Substitutions in a nanobody against a Vibrio tail fiber assembly protein

The target is a tail fiber assembly protein from Vibrio: MLVSFKCNNIQYVNIPVEQLDNFELTDLEKNSIIKEAEWRDTKKERDALLFQCDWTQMPDAQLDEAKKIEFLTYRQDLRDIPQTYSNPGDVVWPIKPTI

The starting nanobody, numbered sequentially along its chain, is: QVQLQESGGGLVQAGGSLRLSCAASGSKRIAGLMGWYRQAPGKQRELLASITLIGRSNYADSVKDRFTISRDNAKNTVYLQINSLKPEDTAVYYCNSAGRRRYGSEYDYWGQGTQVTVSS

The two are predicted to dock like this:
Amino acid sequence: MLVSFKCNNIQYVNIPVEQLDNFELTDLEKNSIIKEAEWRDTKKERDALLFQCDWTQMPDAQLDEAKKIEFLTYRQDLRDIPQTYSNPGDVVWPIKPTI
Amino acid sequence: QVQLQESGGGLVQAGGSLRLSCAASGSKRIAGLMGWYRQAPGKQRELLASITLIGRSNYADSVKDRFTISRDNAKNTVYLQINSLKPEDTAVYYCNSAGRRRYGSEYDYWGQGTQVTVSS
């Protein structure tokens, strides 16, 4: 996992999380940096999963009605993730429907 | 392990109502998304409704006006209120919890089902 943060007025970008101990940061600051990065990675994965199935929402998509409902539910579950979970480590991903 | 148990099914006349319950038991609360499905003889299992931990719900269009999903997190239970029942609603009704943990395997828990029979 990569993290980005400010330390001593310098912005660091895409630093491996295992290198955080090399910086002048408190444990509280490191935990906050990690949690923020975990949420960004979670939202990025959610957005990628939504993009992969955007075609299922087009009016002329070649899907039967049951599959359209499955993808609609799946996509709503994905969009609800930031509201459903307080900690990104607790996220349970919905299962992508099969075609 | 989580075990799901449905209840509240039975025989009802057309136009009637039932409230189905799905209680989770075992070492963990019902996590995340819950769904209600049904399967009539000779048909594929179909998704009817889903509800998130925060109470957001989605419905199949075929039942949207008549069915209501809800949950009580304190009781670890999900409900399906099924109104204005028709003979074509006759089926076994199942609850389901499925997901993929961030660093874990996928899971897919199903209850045993509860029979709903609607007479004319």
């Amino acid at each position: 996992m990569l993290v980005s943060f400010k330390c001593n007025n310098i912005q660091y970008v895409n630093i491996p999380v295992e290198q955080l101990d090399n910086f002048e940061l408190t444990d509280l600051e490191k935990n906050s940096i990690i949690k923020e990065a975990e949420w960004r990675d979670t939202k990025k994965e959610r957005d990628a999963l939504l993009f992969q199935c955007d075609w299922t929402q087009m009016p002329d998509a070649q899907l039967d009605e049951a599959k359209k409902i499955e993808f609609l539910t799946y996509r709503q579950d994905l969009r609800d993730i930031p509201q459903t979970y307080s900690n990104p480590g607790d996220v349970v991903w919905p299962i992508k429907p099969t075609i | 392990q989580v075990q799901l148990q449905e209840s509240g099914g039975g025989l009802v006349q057309a136009g009637g109502s039932l409230r189905l319950s799905c209680a989770a038991s075992g070492s963990k609360r019902i996590a995340g998304l819950m769904g209600w499905y049904r399967q009539a003889p000779g048909k594929q299992r179909e998704l009817l409704a889903s509800i998130t931990l925060i109470g957001r719900s989605n419905y199949a269009d075929s039942v949207k006006d008549r069915f209501t999903i809800s949950r009580d997190n304190a009781k670890n239970t999900v409900y399906l209120q099924i109104n204005s029942l028709k003979p074509e609603d006759t089926a076994v009704y199942y609850c389901n919890s499925a997901g993929r943990r961030r660093y874990g395997s996928e899971y897919d828990y199903w209850g045993q089902g509860t029979q709903v029979t609607v007479s004319s």

All structures and outcomes here are computed predictions, not measurements, and real binding may differ.

Bearing the R100N substitution in CDR3, the nanobody is predicted to bind the target far less strongly. R100 forms a salt bridge with the target's E45, lies against its W93 and shares a backbone hydrogen bond with that tryptophan. The mutant cannot be placed reliably, so its contacts are unknown, but a short, neutral asparagine probably replaces neither the charge nor the packing. The starting design remains the parent sequence.

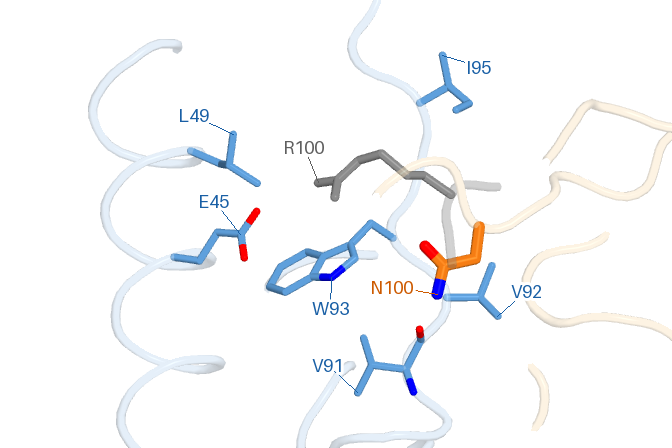
R100N laid onto the parent's pose near target E45, V92 and W93, with the old side chain gray, the new one orange and target residues blue. Throughout, dashed lines are the polar contacts of just the one model drawn; the text follows the consensus of the predictions, so the two can differ.

Predicted binding, given G99W in CDR3, stays level. The glycine only grazes target V92, W93 and I95. The tryptophan settles against V92, but the binder's Y107 loses its own contact there, so the mutant may simply trade one aromatic contact for another. G99 stays.

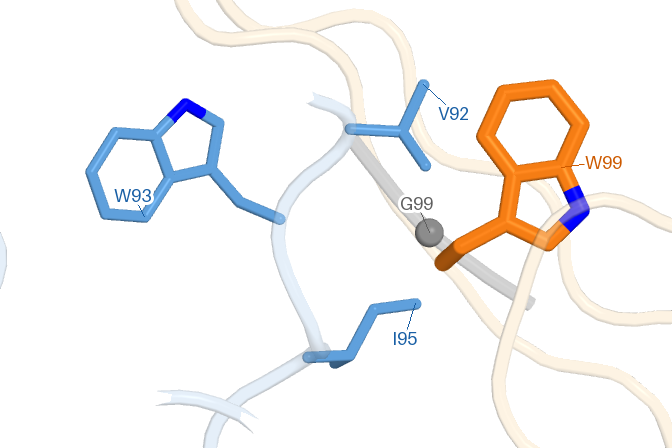
G99W beside target V92, W93 and I95.

The prediction for N58V in CDR2 is improved binding. The asparagine rests against the target's polar Q76, whereas valine meets L72 on the same helix. Pairing two hydrophobic side chains plausibly costs less than withdrawing an amide from water. N58V enters the parent sequence.

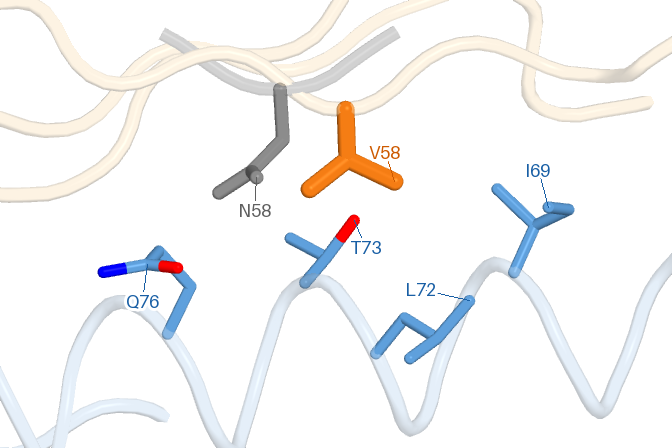
N58V with target I69, L72, T73 and Q76.

With L53A and I54G in CDR2 and S105P in CDR3, the nanobody is expected to bind about as strongly as before. L53 gives up its packing against target T84, and position 54 goes from covering D80, Q83 and T84 to just brushing T84. In return, A53 makes a backbone hydrogen bond to target D77, and the binder's V58 and R101 pick up T73 and V92, respectively. Position 105 has no lasting contact either way. Gains and losses may cancel, and the mutant is not kept.

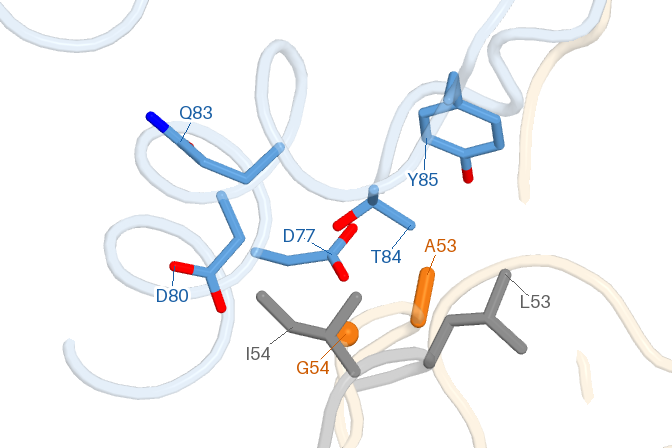
L53A and I54G near target D77, D80, Q83 and T84.

Given R100Y, modelled binding rises. Tyrosine keeps the backbone hydrogen bond and packing with target W93 but loses the salt bridge to E45, so that charge pair appears dispensable at this position. The binder's A31 also gains a backbone hydrogen bond to target Y85, while its R101 bonds to the backbone of D90 and leans on V92. An aromatic ring beside W93 may seat the surrounding loops better. R100Y is carried forward.

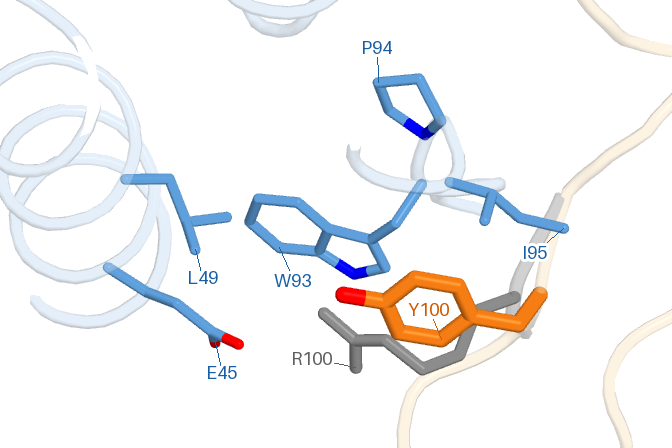
R100Y among target E45, L49, W93 and I95.

For G99M, the model gives severely impaired binding. Glycine's glancing contacts with target V92, W93 and I95 give way to a complex with no dependable arrangement. Simple crowding is a doubtful explanation, since the larger tryptophan is tolerated, although that parent still has R100. The contacts leave the cause open, and G99 is retained.

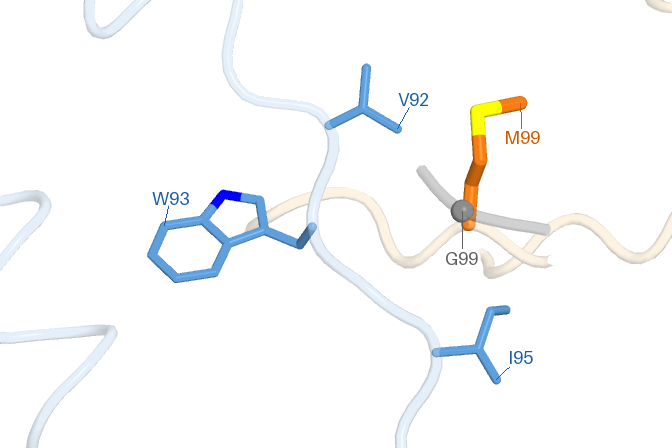
G99M beside target V92, W93 and I95.

Carrying E106W in CDR3, the nanobody is predicted to bind much more weakly. Both glutamate and tryptophan lie against target I95, so the contacts do not explain the drop. A bigger hydrophobic side chain is evidently no automatic gain beside a hydrophobic residue. The parent sequence keeps E106.

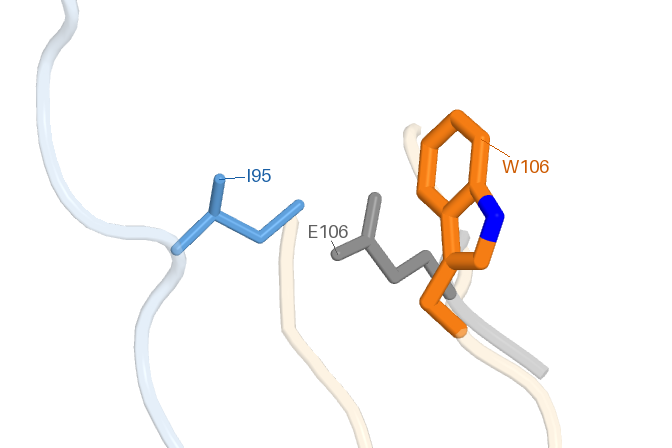
E106W next to target I95.

Computed binding, given T52S, L53A and I54G together in CDR2, drops sharply. In the parent, T52 sits against target Q76, D77 and D80 and hydrogen-bonds to D80, L53 meets T84, and I54 covers D80 and T84. The mutant has no trustworthy placement. Shortening three neighbors at once probably strips away too much of the surface facing this helix, though no single substitution can be blamed. The set is discarded.

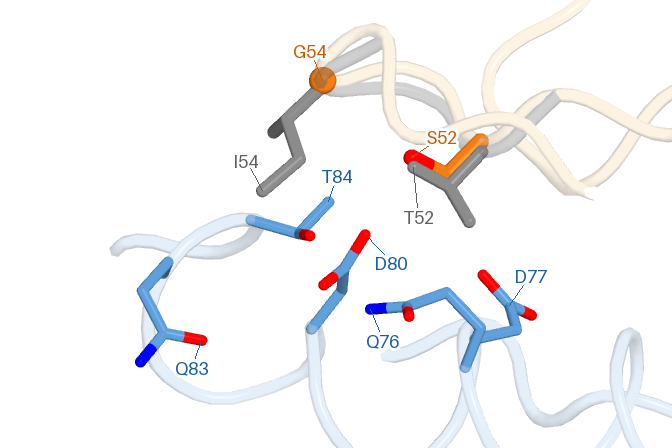
T52S and I54G laid onto the parent's pose, with target Q76, D77, D80 and T84.

The prediction for R56K in CDR2 is essentially unaltered binding. Arginine touches target Q76 and forms a salt bridge with D80, while lysine lies against both without the bridge. A long, positive side chain near the aspartate may be enough. R56 stays.

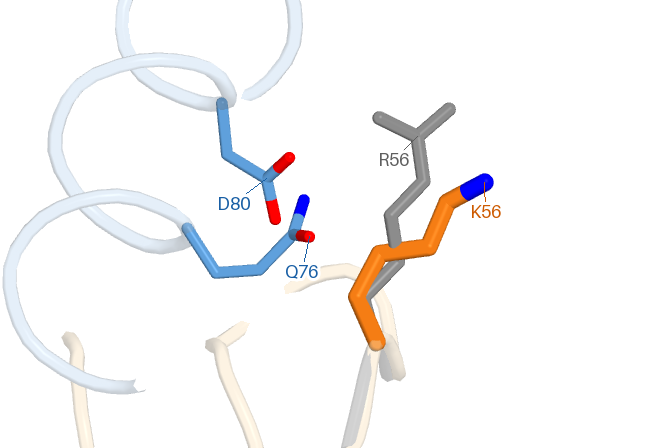
R56K with target Q76 and D80.

Bearing L33I in CDR1 along with T52S and S105P, the nanobody is expected to bind more strongly. I33 contacts target T73 and D77 just as leucine does. S52 loses threonine's packing and its hydrogen bond to D80, and only skims D77, while the binder's R56 gains packing against D80. P105 makes no stable contact, though proline could stiffen CDR3. The contacts offer no clear explanation, and the credit belongs to the group. All three join the parent sequence.

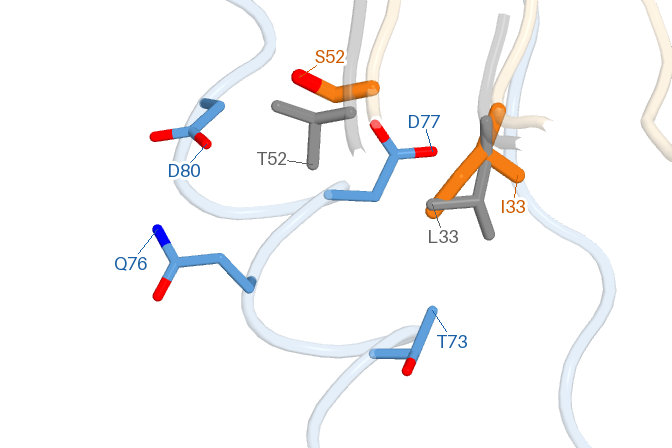
T52S and L33I near target T73, Q76, D77 and D80.

With Y100T, predicted binding falls steeply. Threonine preserves both the backbone hydrogen bond and the packing with target W93, while the binder's S50 stops packing against T73. Touching W93 therefore seems insufficient. Taken with the asparagine result, this suggests that the position needs the broader surface of a large side chain such as arginine or, better, tyrosine. Y100 remains.

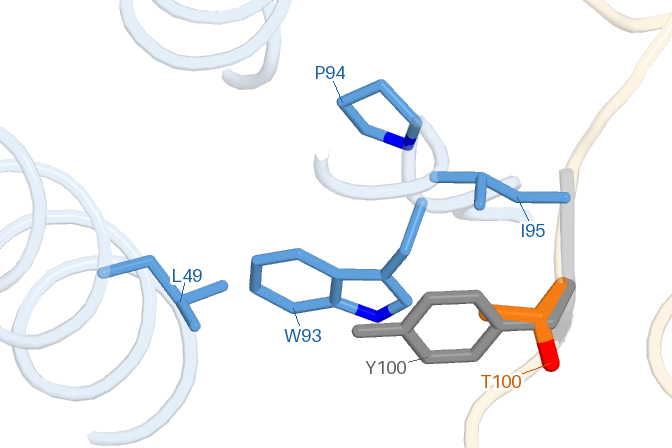
Y100T among target L49, W93, P94 and I95.

For A98S in CDR3, the model gives about the same binding. Alanine and serine both rest on target I95, and the added hydroxyl gains no hydrogen bond to the target. Either small residue appears to fit, and the parent sequence keeps A98.

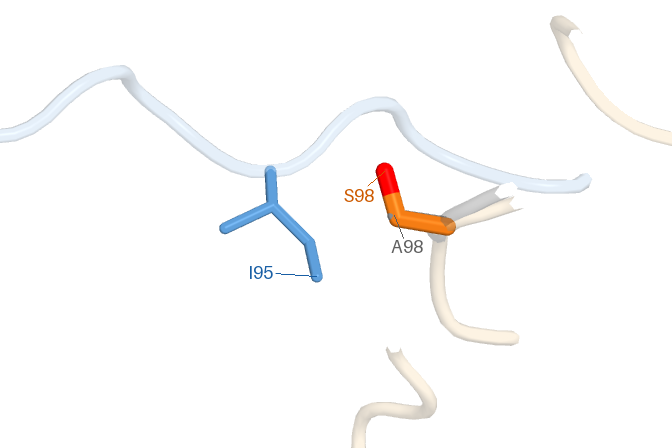
A98S next to target I95.

Carrying G32F in CDR1 with I54L and Y100L, the nanobody is predicted to bind far less strongly. In the parent, G32 lightly touches target Y85 and V92, I54 covers D80 and T84, and Y100 holds W93. The mutant's position on the target is too uncertain to assign contacts. Phenylalanine may not fit where glycine sits, and leucine may be a poor substitute for the tyrosine ring, but the effects cannot be separated. None is kept.

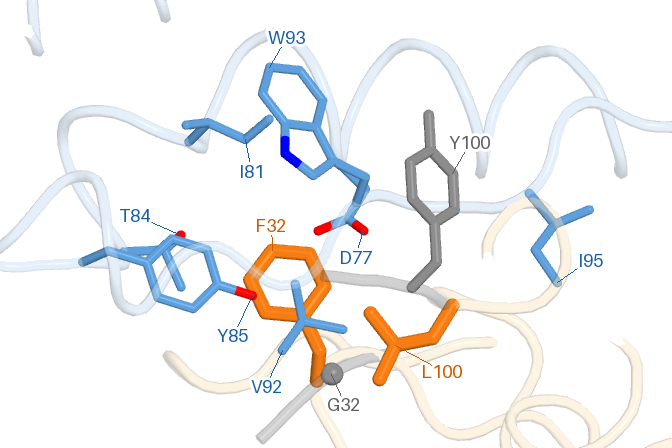
Y100L and G32F laid onto the parent's pose, with target Y85, V92, W93 and I95.

Modelled binding, given L53A alone, drops. Leucine fits against target T84, which alanine hardly reaches, and the backbone hydrogen bond from the binder's A31 to target Y85 disappears. Leucine may both cover T84 and support neighboring CDR1. The earlier neutral mutant containing L53A has a different parent and new contacts that could mask this cost. L53 stays.

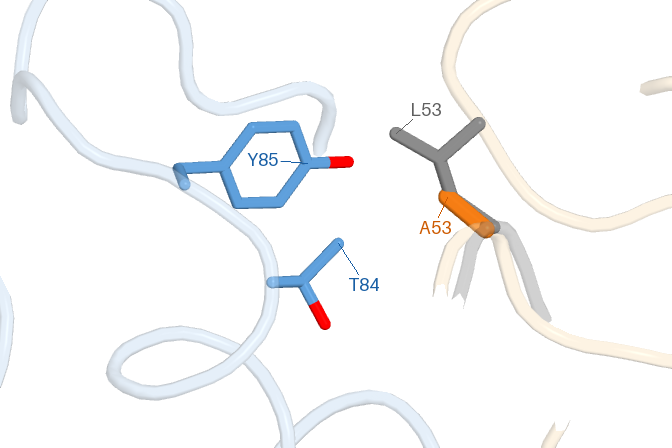
L53A beside target T84 and Y85.

The prediction for S52A, I54L and E106D together is greatly impaired binding. Position 52 still only skims target D77. L54 keeps T84 but shifts from D80 to Q83, and the shorter D106 loses I95. Elsewhere, the binder's A98 also leaves I95, and its V58 replaces S50 in packing against T73. Uncovering I95 is a plausible cause, though no substitution is isolated here. The parent sequence is unchanged.

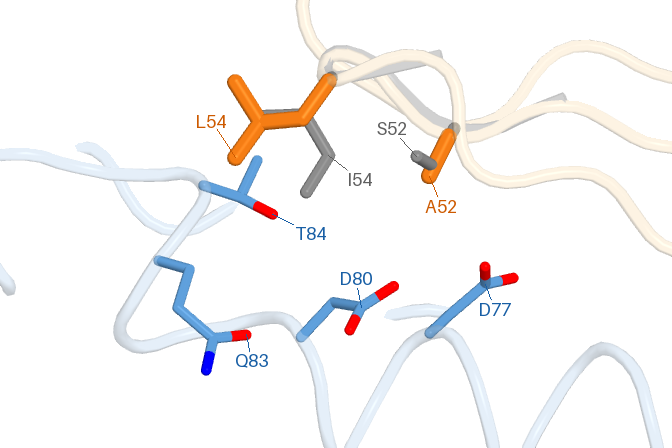
I54L and S52A near target D77, D80, Q83 and T84.

Bearing R56K on the current parent sequence, the nanobody is expected to bind with about unchanged strength. This time lysine keeps the salt bridge and packing with target D80 but loses Q76. The contacts differ from those of the earlier lysine mutant while the outcome matches, which suggests that either positive residue serves. R56 is retained.

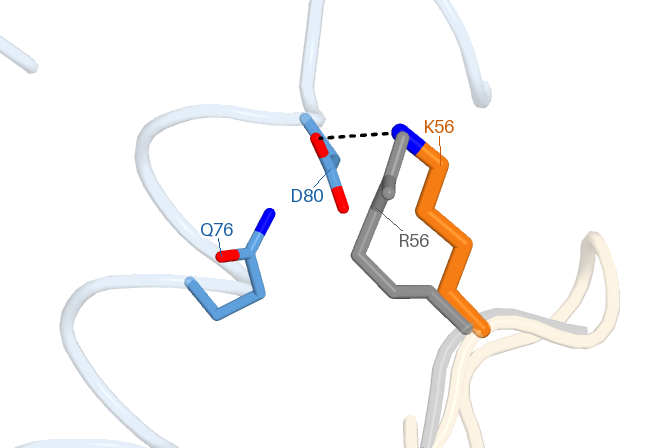
R56K alongside target Q76 and D80.

The best design overall carries L33I, T52S, N58V, R100Y and S105P. It has a confidently modelled interface and is predicted to bind far better than the start: QVQLQESGGGLVQAGGSLRLSCAASGSKRIAGIMGWYRQAPGKQRELLASISLIGRSVYADSVKDRFTISRDNAKNTVYLQINSLKPEDTAVYYCNSAGYRRYGPEYDYWGQGTQVTVSS

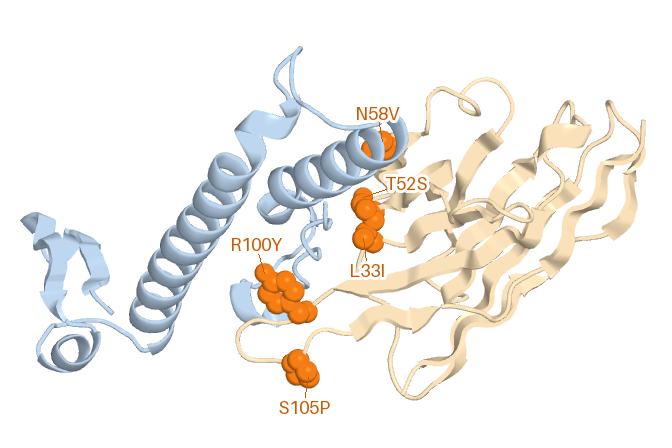
The whole final complex, with the target pale blue, the binder pale orange and side chains that differ from the start as orange spheres.

The predictions favor a binder that grips the target's V92 to I95 loop with CDR3. Tyrosine is the best residue tried at position 100, where it packs and pairs its backbone with target W93. Around it, the binder's R101 and Y107 cover V92, A98 and E106 cover I95, and R102 supplies a salt bridge to E45. Position 98 accepts either alanine or serine.

Along the target helix from I69 to T84, the predictions favor aliphatic side chains at binder positions 33, 53 and 54, with arginine or lysine at 56 facing D80. The binder's S50 hydrogen-bonds to T73, and framework L47 rests on I69 and E70. Valine is preferred to asparagine at 58, although its L72 contact does not persist in the final interface. I33, S52 and P105 are supported only as a set.

The predictions disfavor short polar residues at 100, methionine at 99, tryptophan at 106, and trimming L53 alone or positions 52 to 54 together. G32F, I54L, Y100L, S52A and E106D also call for caution, though they appear only in combinations that fare poorly.